The target is a bacterial nucleotide binding methyltransferase.

Target sequence: MHHFLKANGTFIFSIEHPVFTAEGSQDFIYDEDGNIISFPVDHYFDSGKRTVHFLGQDMTKYHRTITQYFESLRQNGFRVDQLKEPTPGEEMQDIPGMRDEFRRPMMLIFSATNIK

Starting nanobody, numbered sequentially along the chain: QVQLQESGGGLVQAGGSLRLSCAASGNISSPGGEGWYRQAPGKEREFVASIIYFDRTNYADSVKGRFTISRDNAKNTVYLQMNSLKPEDTAVYYCAVERQILDGEIRTKYYWGQGTQVTVSS

All structures and changes in binding are computed predictions, and none is confirmed by measurement.

## Trial 1: G35L, R99K

With G35L in CDR1 and R99K in CDR3, the nanobody is predicted to bind worse than the starting design. Originally, G35 grazes target L55 and R99 rests against target Y30. The variant adopts a different pose, with L35 against target M92 and K99 lacking a stable partner. Lysine keeps the charge but lacks arginine's flat guanidinium group, which may suit an aromatic neighbor, although either substitution could be responsible. The starting design remains the baseline.

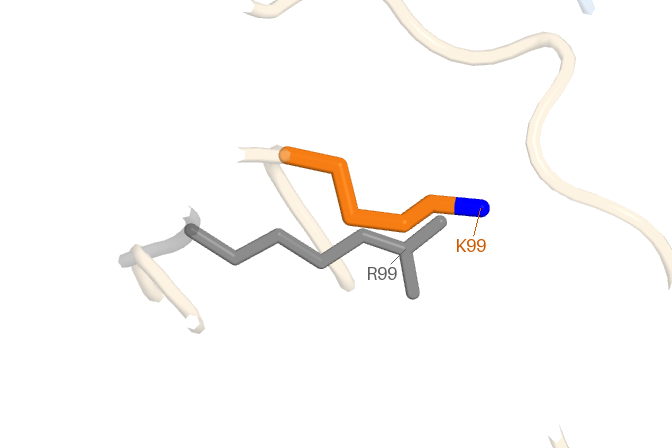
R99K is shown with the old binder laid onto the new pose, the old side chain gray and the new one orange; target residues, blue elsewhere, are too distant to draw. Each close-up shows one of several predicted models, with close polar atoms joined by dashes; the description keeps to bonds found in a majority of the models.

## Trial 2: Q100L, I101V

The CDR3 substitutions Q100L and I101V are predicted to stabilize the complex. Position 100 trades a hydrogen bond to target S25 for packing against target D27, while keeping its backbone hydrogen bond with target Y30. The smaller V101 still meets target E32 but no longer packs against Y30. Leucine's packing may outweigh the lost contacts, but the two effects are not separated. Both substitutions enter the baseline.

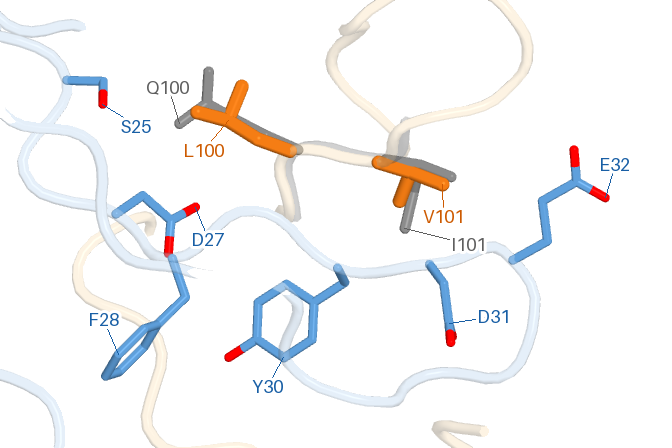
Q100L and I101V are shown with target S25, D27, Y30 and E32.

## Trial 3: S30T, D103R

With S30T in CDR1 and D103R in CDR3, predicted affinity increases. D103 places a negative charge beside target E32, whereas R103 keeps the packing and forms a salt bridge. Position 30 loses its hydrogen bond to target D27 and only brushes target E101. Turning repulsion into attraction is a plausible contribution, though it is not tested alone. Both substitutions are carried forward.

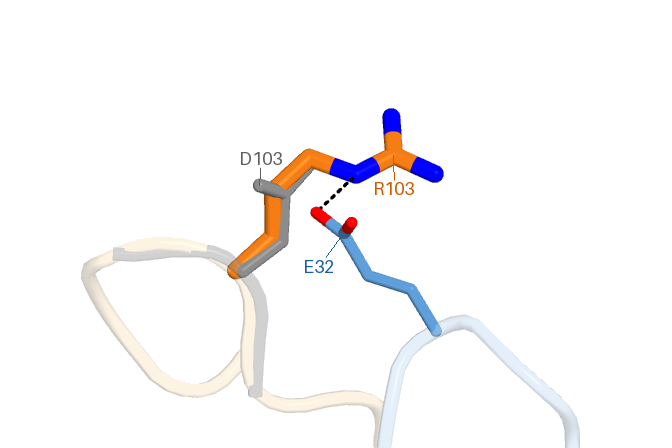
D103R is shown beside target E32.

## Trial 4: S29M, I52F, Y53P

Combining S29M in CDR1 with I52F and Y53P in CDR2 gives a poorer predicted binder. Position 29 stays peripheral, and F52 adds target Q26 and V52 to isoleucine's contacts with target F54 and M59. Y53, however, lies against target F20, Q26, F54 and M106 and hydrogen-bonds to Q26 and K61, while proline retains only M106. Losing the ring and hydroxyl may cost more than F52 adds. The baseline is unchanged.

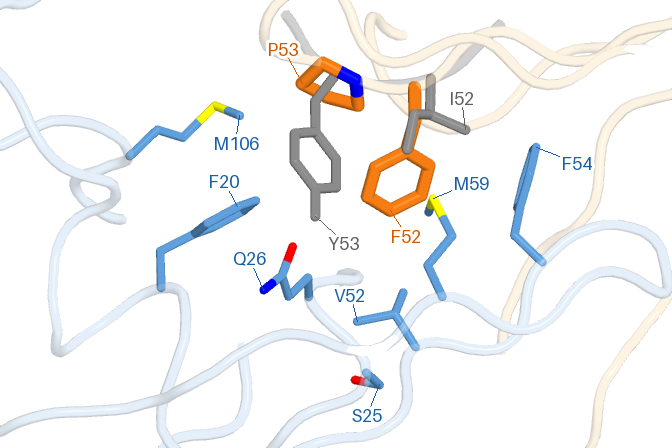
Y53P and I52F are shown with target F20, Q26, V52, F54, M59 and M106.

## Trial 5: V101I, Y110I

V101I and Y110I, both in CDR3, leave predicted affinity about the same. Either residue at 101 contacts target E32. Y110 packs against target L55 and hydrogen-bonds to the backbone of target G56, whereas I110 only skims L55. Elsewhere, binder Y53 gains a hydrogen bond to target E16, which may compensate. Neither substitution is kept.

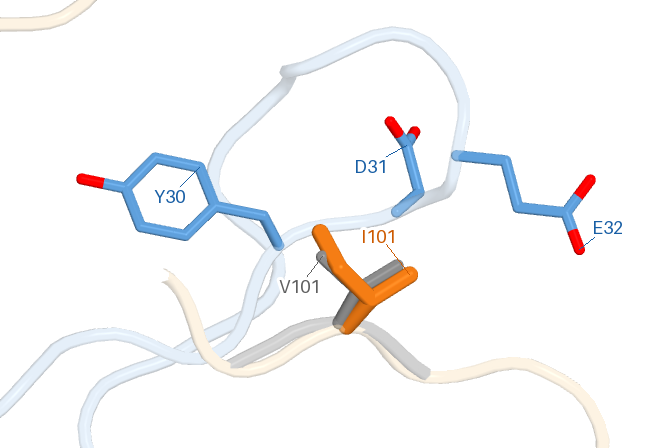
V101I is shown with target Y30, D31 and E32.

## Trial 6: A96L, L102N

A96L and L102N in CDR3 are predicted to destabilize the complex greatly. In the baseline, A96 lightly touches target L55, while L102 pairs with the backbone of target Y30 and lies against target I37. The variant cannot be placed reliably, so crowding at 96 and lost nonpolar packing at 102 remain conjectures. The pair is discarded.

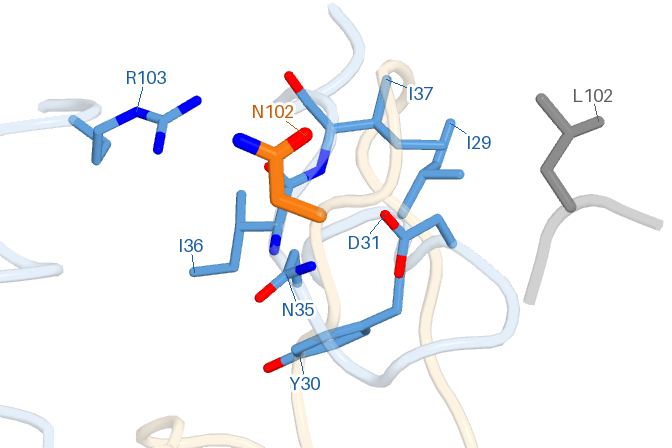
L102N is laid onto the earlier pose, near target I29, Y30 and I37.

## Trial 7: S29W, G33W

The CDR1 variant carrying S29W and G33W is predicted to bind far worse. S29 makes only glancing contact with target F28, Y30, G97 and D100, as G33 does with target F54 and L55. No dependable pose emerges for the variant. Light contact need not mean spare room, and one or both tryptophans may be too bulky. The baseline stands.

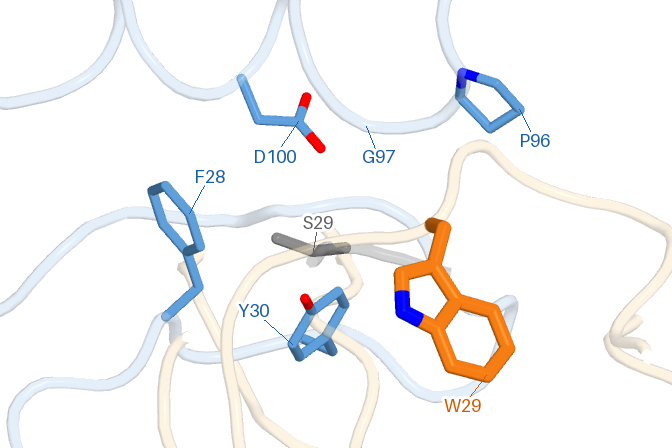
S29W is laid onto the earlier pose, near target F28, Y30, P96, G97 and D100.

## Trial 8: I52Y, R99V

With I52Y and R99V, predicted affinity decreases sharply. The nanobody changes pose, and position 52 leaves target F54 and M59 for target P88, M98 and E101. V99 finds no lasting replacement for arginine's contact with target Y30. Together with trial 1, this suggests that R99 helps orient the binder, though the added hydroxyl at 52 could also matter. Neither substitution is retained.

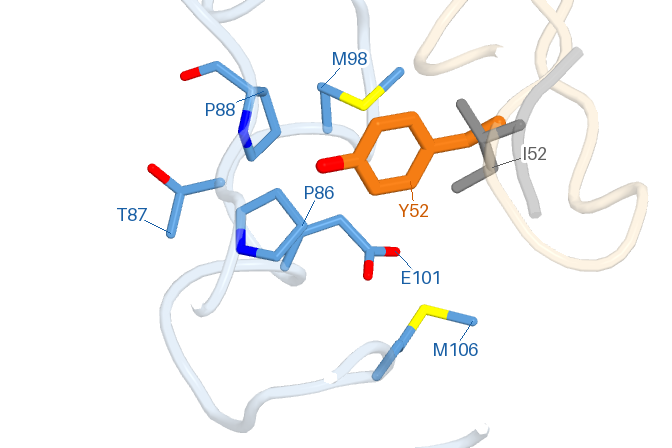
I52Y is shown near target P88, M98 and E101, with the old binder laid onto the new pose.

## Trial 9: Y53V, L102H

Y53V with L102H yields a far poorer predicted binder. Valine lacks the hydroxyl with which Y53 bonds to target Q26 and K61, and histidine is more polar than the leucine beside target I37. Either change might weaken the interface, but the modelled pose is too uncertain to tell. The baseline is kept.

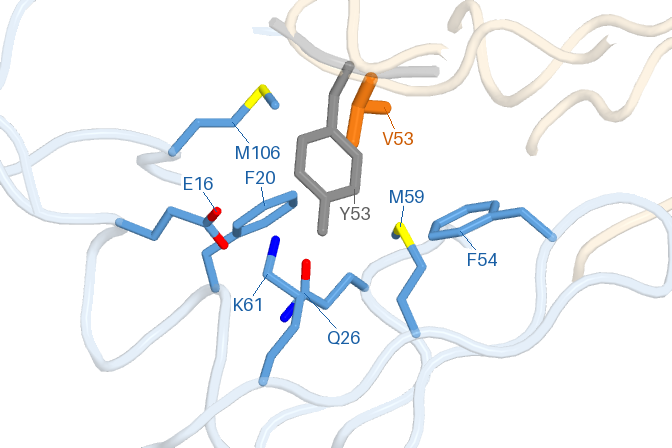
Y53V is laid onto the earlier pose, near target F20, Q26, F54, K61 and M106.

## Trial 10: Y53F, L102S

The nanobody bearing Y53F and L102S is predicted to bind much worse. In an altered pose, F53 lies against target E16, M106 and M107 without tyrosine's hydrogen bonds. Position 102 leaves target Y30 and I37 and merely grazes target I12. The hydroxyl at 53, a long side chain at 102, or both may help hold the baseline pose. Both substitutions are dropped.

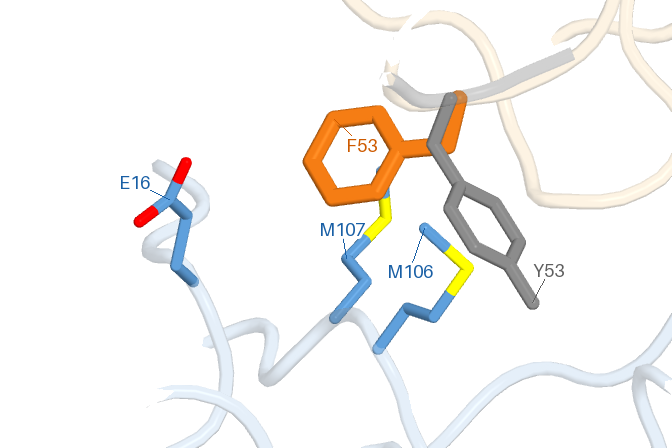
Y53F is shown near target E16, M106 and M107, with the old binder laid onto the new pose.

## Trial 11: F54S, R103Y

F54S in CDR2 and R103Y are predicted to destabilize the complex markedly. Binder F54 covers target E16, M106 and M107, while serine makes no persistent contact. Y103 still touches target E32 but cannot form the salt bridge, and the bridge between binder R56 and target E16 also disappears. Losses in both loops probably add up, and the baseline stays.

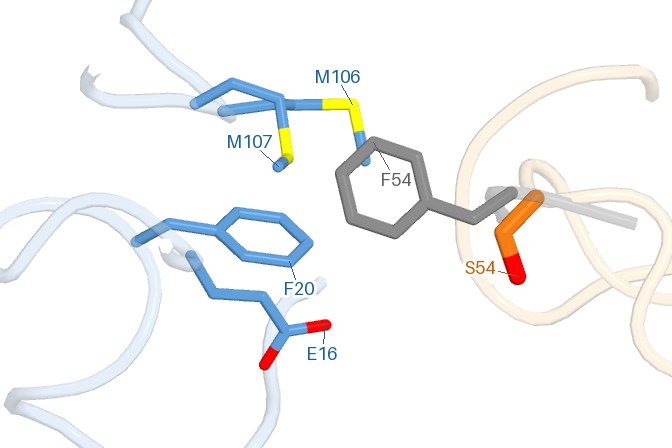
F54S is shown with target E16, F20, M106 and M107.

## Trial 12: G33P, V101I, R103G

With G33P, V101I and R103G, predicted affinity decreases. P33 packs against target F54, which glycine only brushes, and I101 keeps the contact with target E32. G103 gives up the salt bridge and nearly all contact with that glutamate. This fits a useful role for R103, although proline may also strain CDR1. None of the three is adopted.

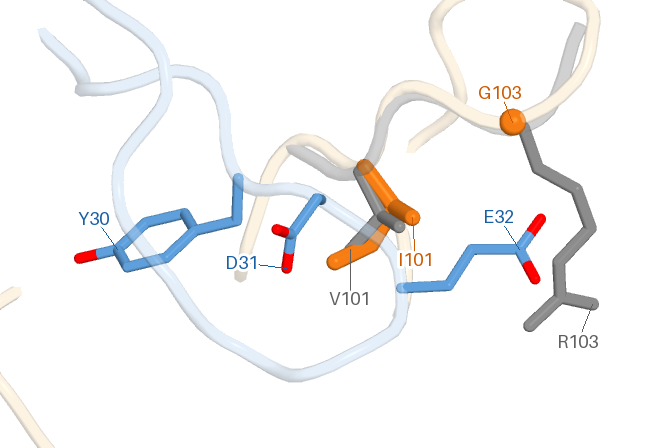
V101I and R103G are shown with target Y30, D31 and E32.

## Trial 13: P31T, I52F, L102R

P31T, I52F and L102R together make a better predicted binder. Position 31 in CDR1 remains marginal. F52 adds target V52 to the contacts with target F54 and M59, plausibly filling this hydrophobic patch more fully. R102 preserves the backbone bond with target Y30 and the packing against target I37, presumably through its aliphatic stem. Binder Y53 loses its packing against target Q26 but gains a hydrogen bond to target R104, and binder F54 reaches target F20. All three substitutions join the baseline, their separate contributions unresolved.

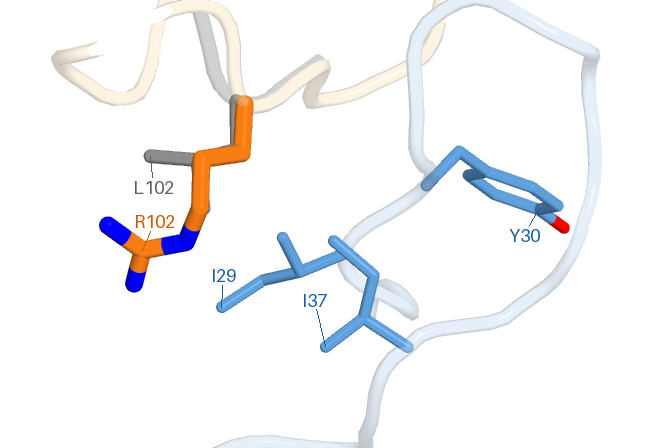
L102R is shown with target I29, Y30 and I37.

## Trial 14: S29F, F52D

With S29F and F52D, the design is predicted to bind far worse. F29 loses serine's contact with target G97. D52 retains target F54 but not V52 or M59, and binder Y53 disengages from target F20 and R104. A carboxylate is probably costly on this nonpolar patch, and bulk at 29 may contribute. The baseline is retained.

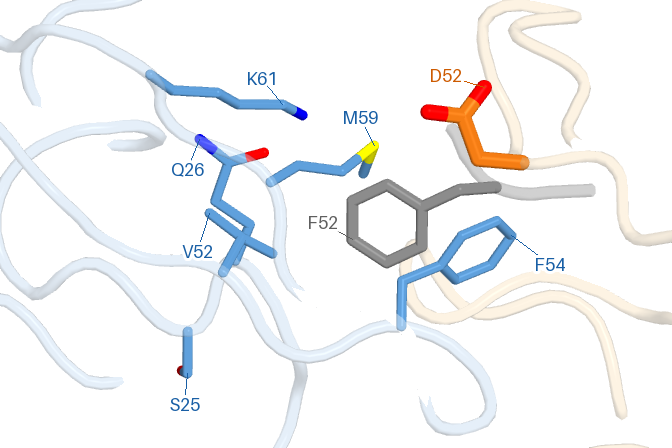
F52D is shown with target V52, F54, M59 and K61.

## Trial 15: N58P, Y110I

N58P in CDR2 and Y110I are predicted to destabilize the complex. Position 58 loses its contact with target Q57, while I110 stays against target L55 but cannot hydrogen-bond to target G56 as tyrosine does. Because Y110I is part of a neutral pair in trial 5, proline may be the larger liability, although the backgrounds differ. Neither is carried forward.

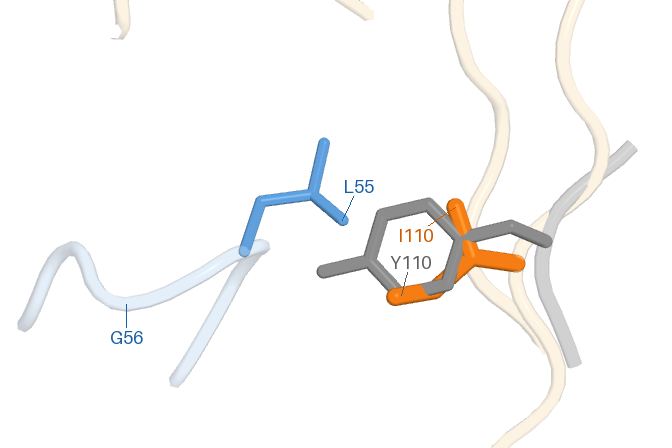
Y110I is shown with target L55 and G56.

## Trial 16: G32D, R99A

G32D in CDR1 with R99A produces a much poorer predicted binder. Aspartate adds size and charge where glycine lightly touches target F54, and alanine removes most of the side chain that rests on target Y30. Both are plausible causes, but no reliable pose is available to distinguish them. The variant is set aside.

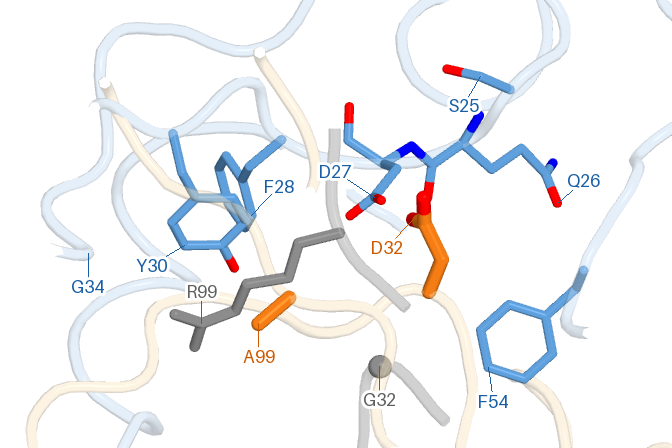
G32D and R99A are laid onto the earlier pose, near target D27, F28, Y30 and F54.

## Trial 17: Y53S, N58Y

With Y53S and N58Y, predicted affinity decreases steeply. S53 still contacts target F20 but loses the packing against target M106 and the hydrogen bond to target R104. Position 58 shifts from target Q57 to M59. Serine is probably too short to replace tyrosine, though N58Y may share responsibility. Neither substitution is kept.

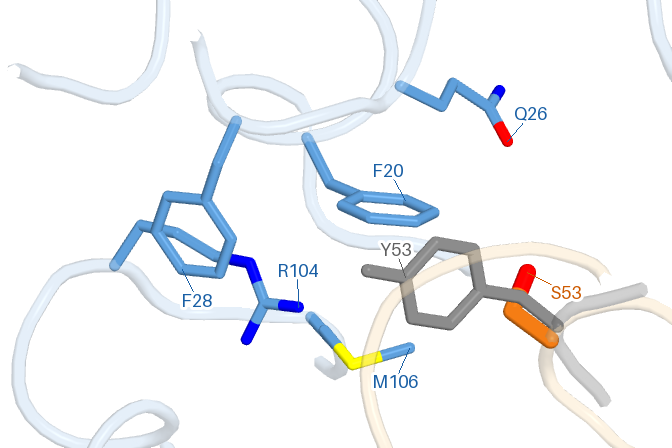
Y53S is shown with target F20, Q26, F28, R104 and M106.

## The resulting design and what the predictions favor

The best design comes from trial 13. It carries S30T, P31T, I52F, Q100L, I101V, L102R and D103R, and is predicted to bind far better than the start, with a confidently modelled interface.

Final sequence: QVQLQESGGGLVQAGGSLRLSCAASGNISTTGGEGWYRQAPGKEREFVASIFYFDRTNYADSVKGRFTISRDNAKNTVYLQMNSLKPEDTAVYYCAVERLVRRGEIRTKYYWGQGTQVTVSS

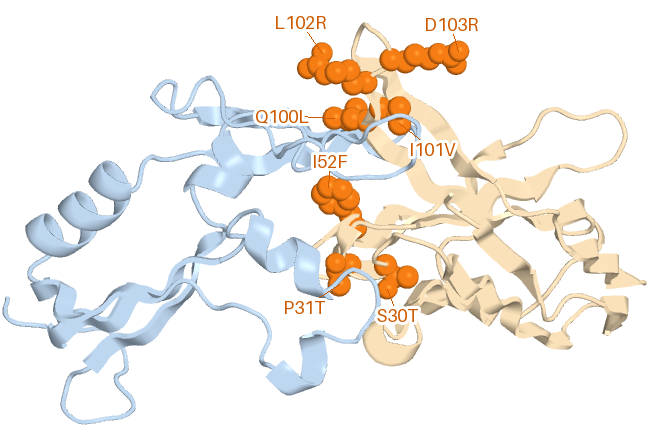
The final complex is shown with the target pale blue, the binder pale orange and side chains that differ from the start as orange spheres.

The predictions favor an aromatic CDR2, with phenylalanine at 52 against target V52, F54 and M59, tyrosine at 53 reaching target F20, M106 and R104, and phenylalanine at 54 over target F20, M106 and M107. Alongside these, binder R56 pairs with target E16 and binder N58 meets target Q57. Binder Y37, E98 and Y110 surround target L55.

In CDR3, they favor R99 against target Y30, backbone bonds to that tyrosine from leucine at 100 and from position 102, a side chain at 102 with an aliphatic stretch for target I37, and a positive charge at 103 facing target E32.

Since substitutions are always tested in combination, each preference is an inference. The poorer predicted binders argue against replacing binder Y53, F54, N58, R99 or R103, and against large aromatics at 29, acidic residues at 32 or 52, larger residues at glycines 33 and 35, and short polar side chains at 102.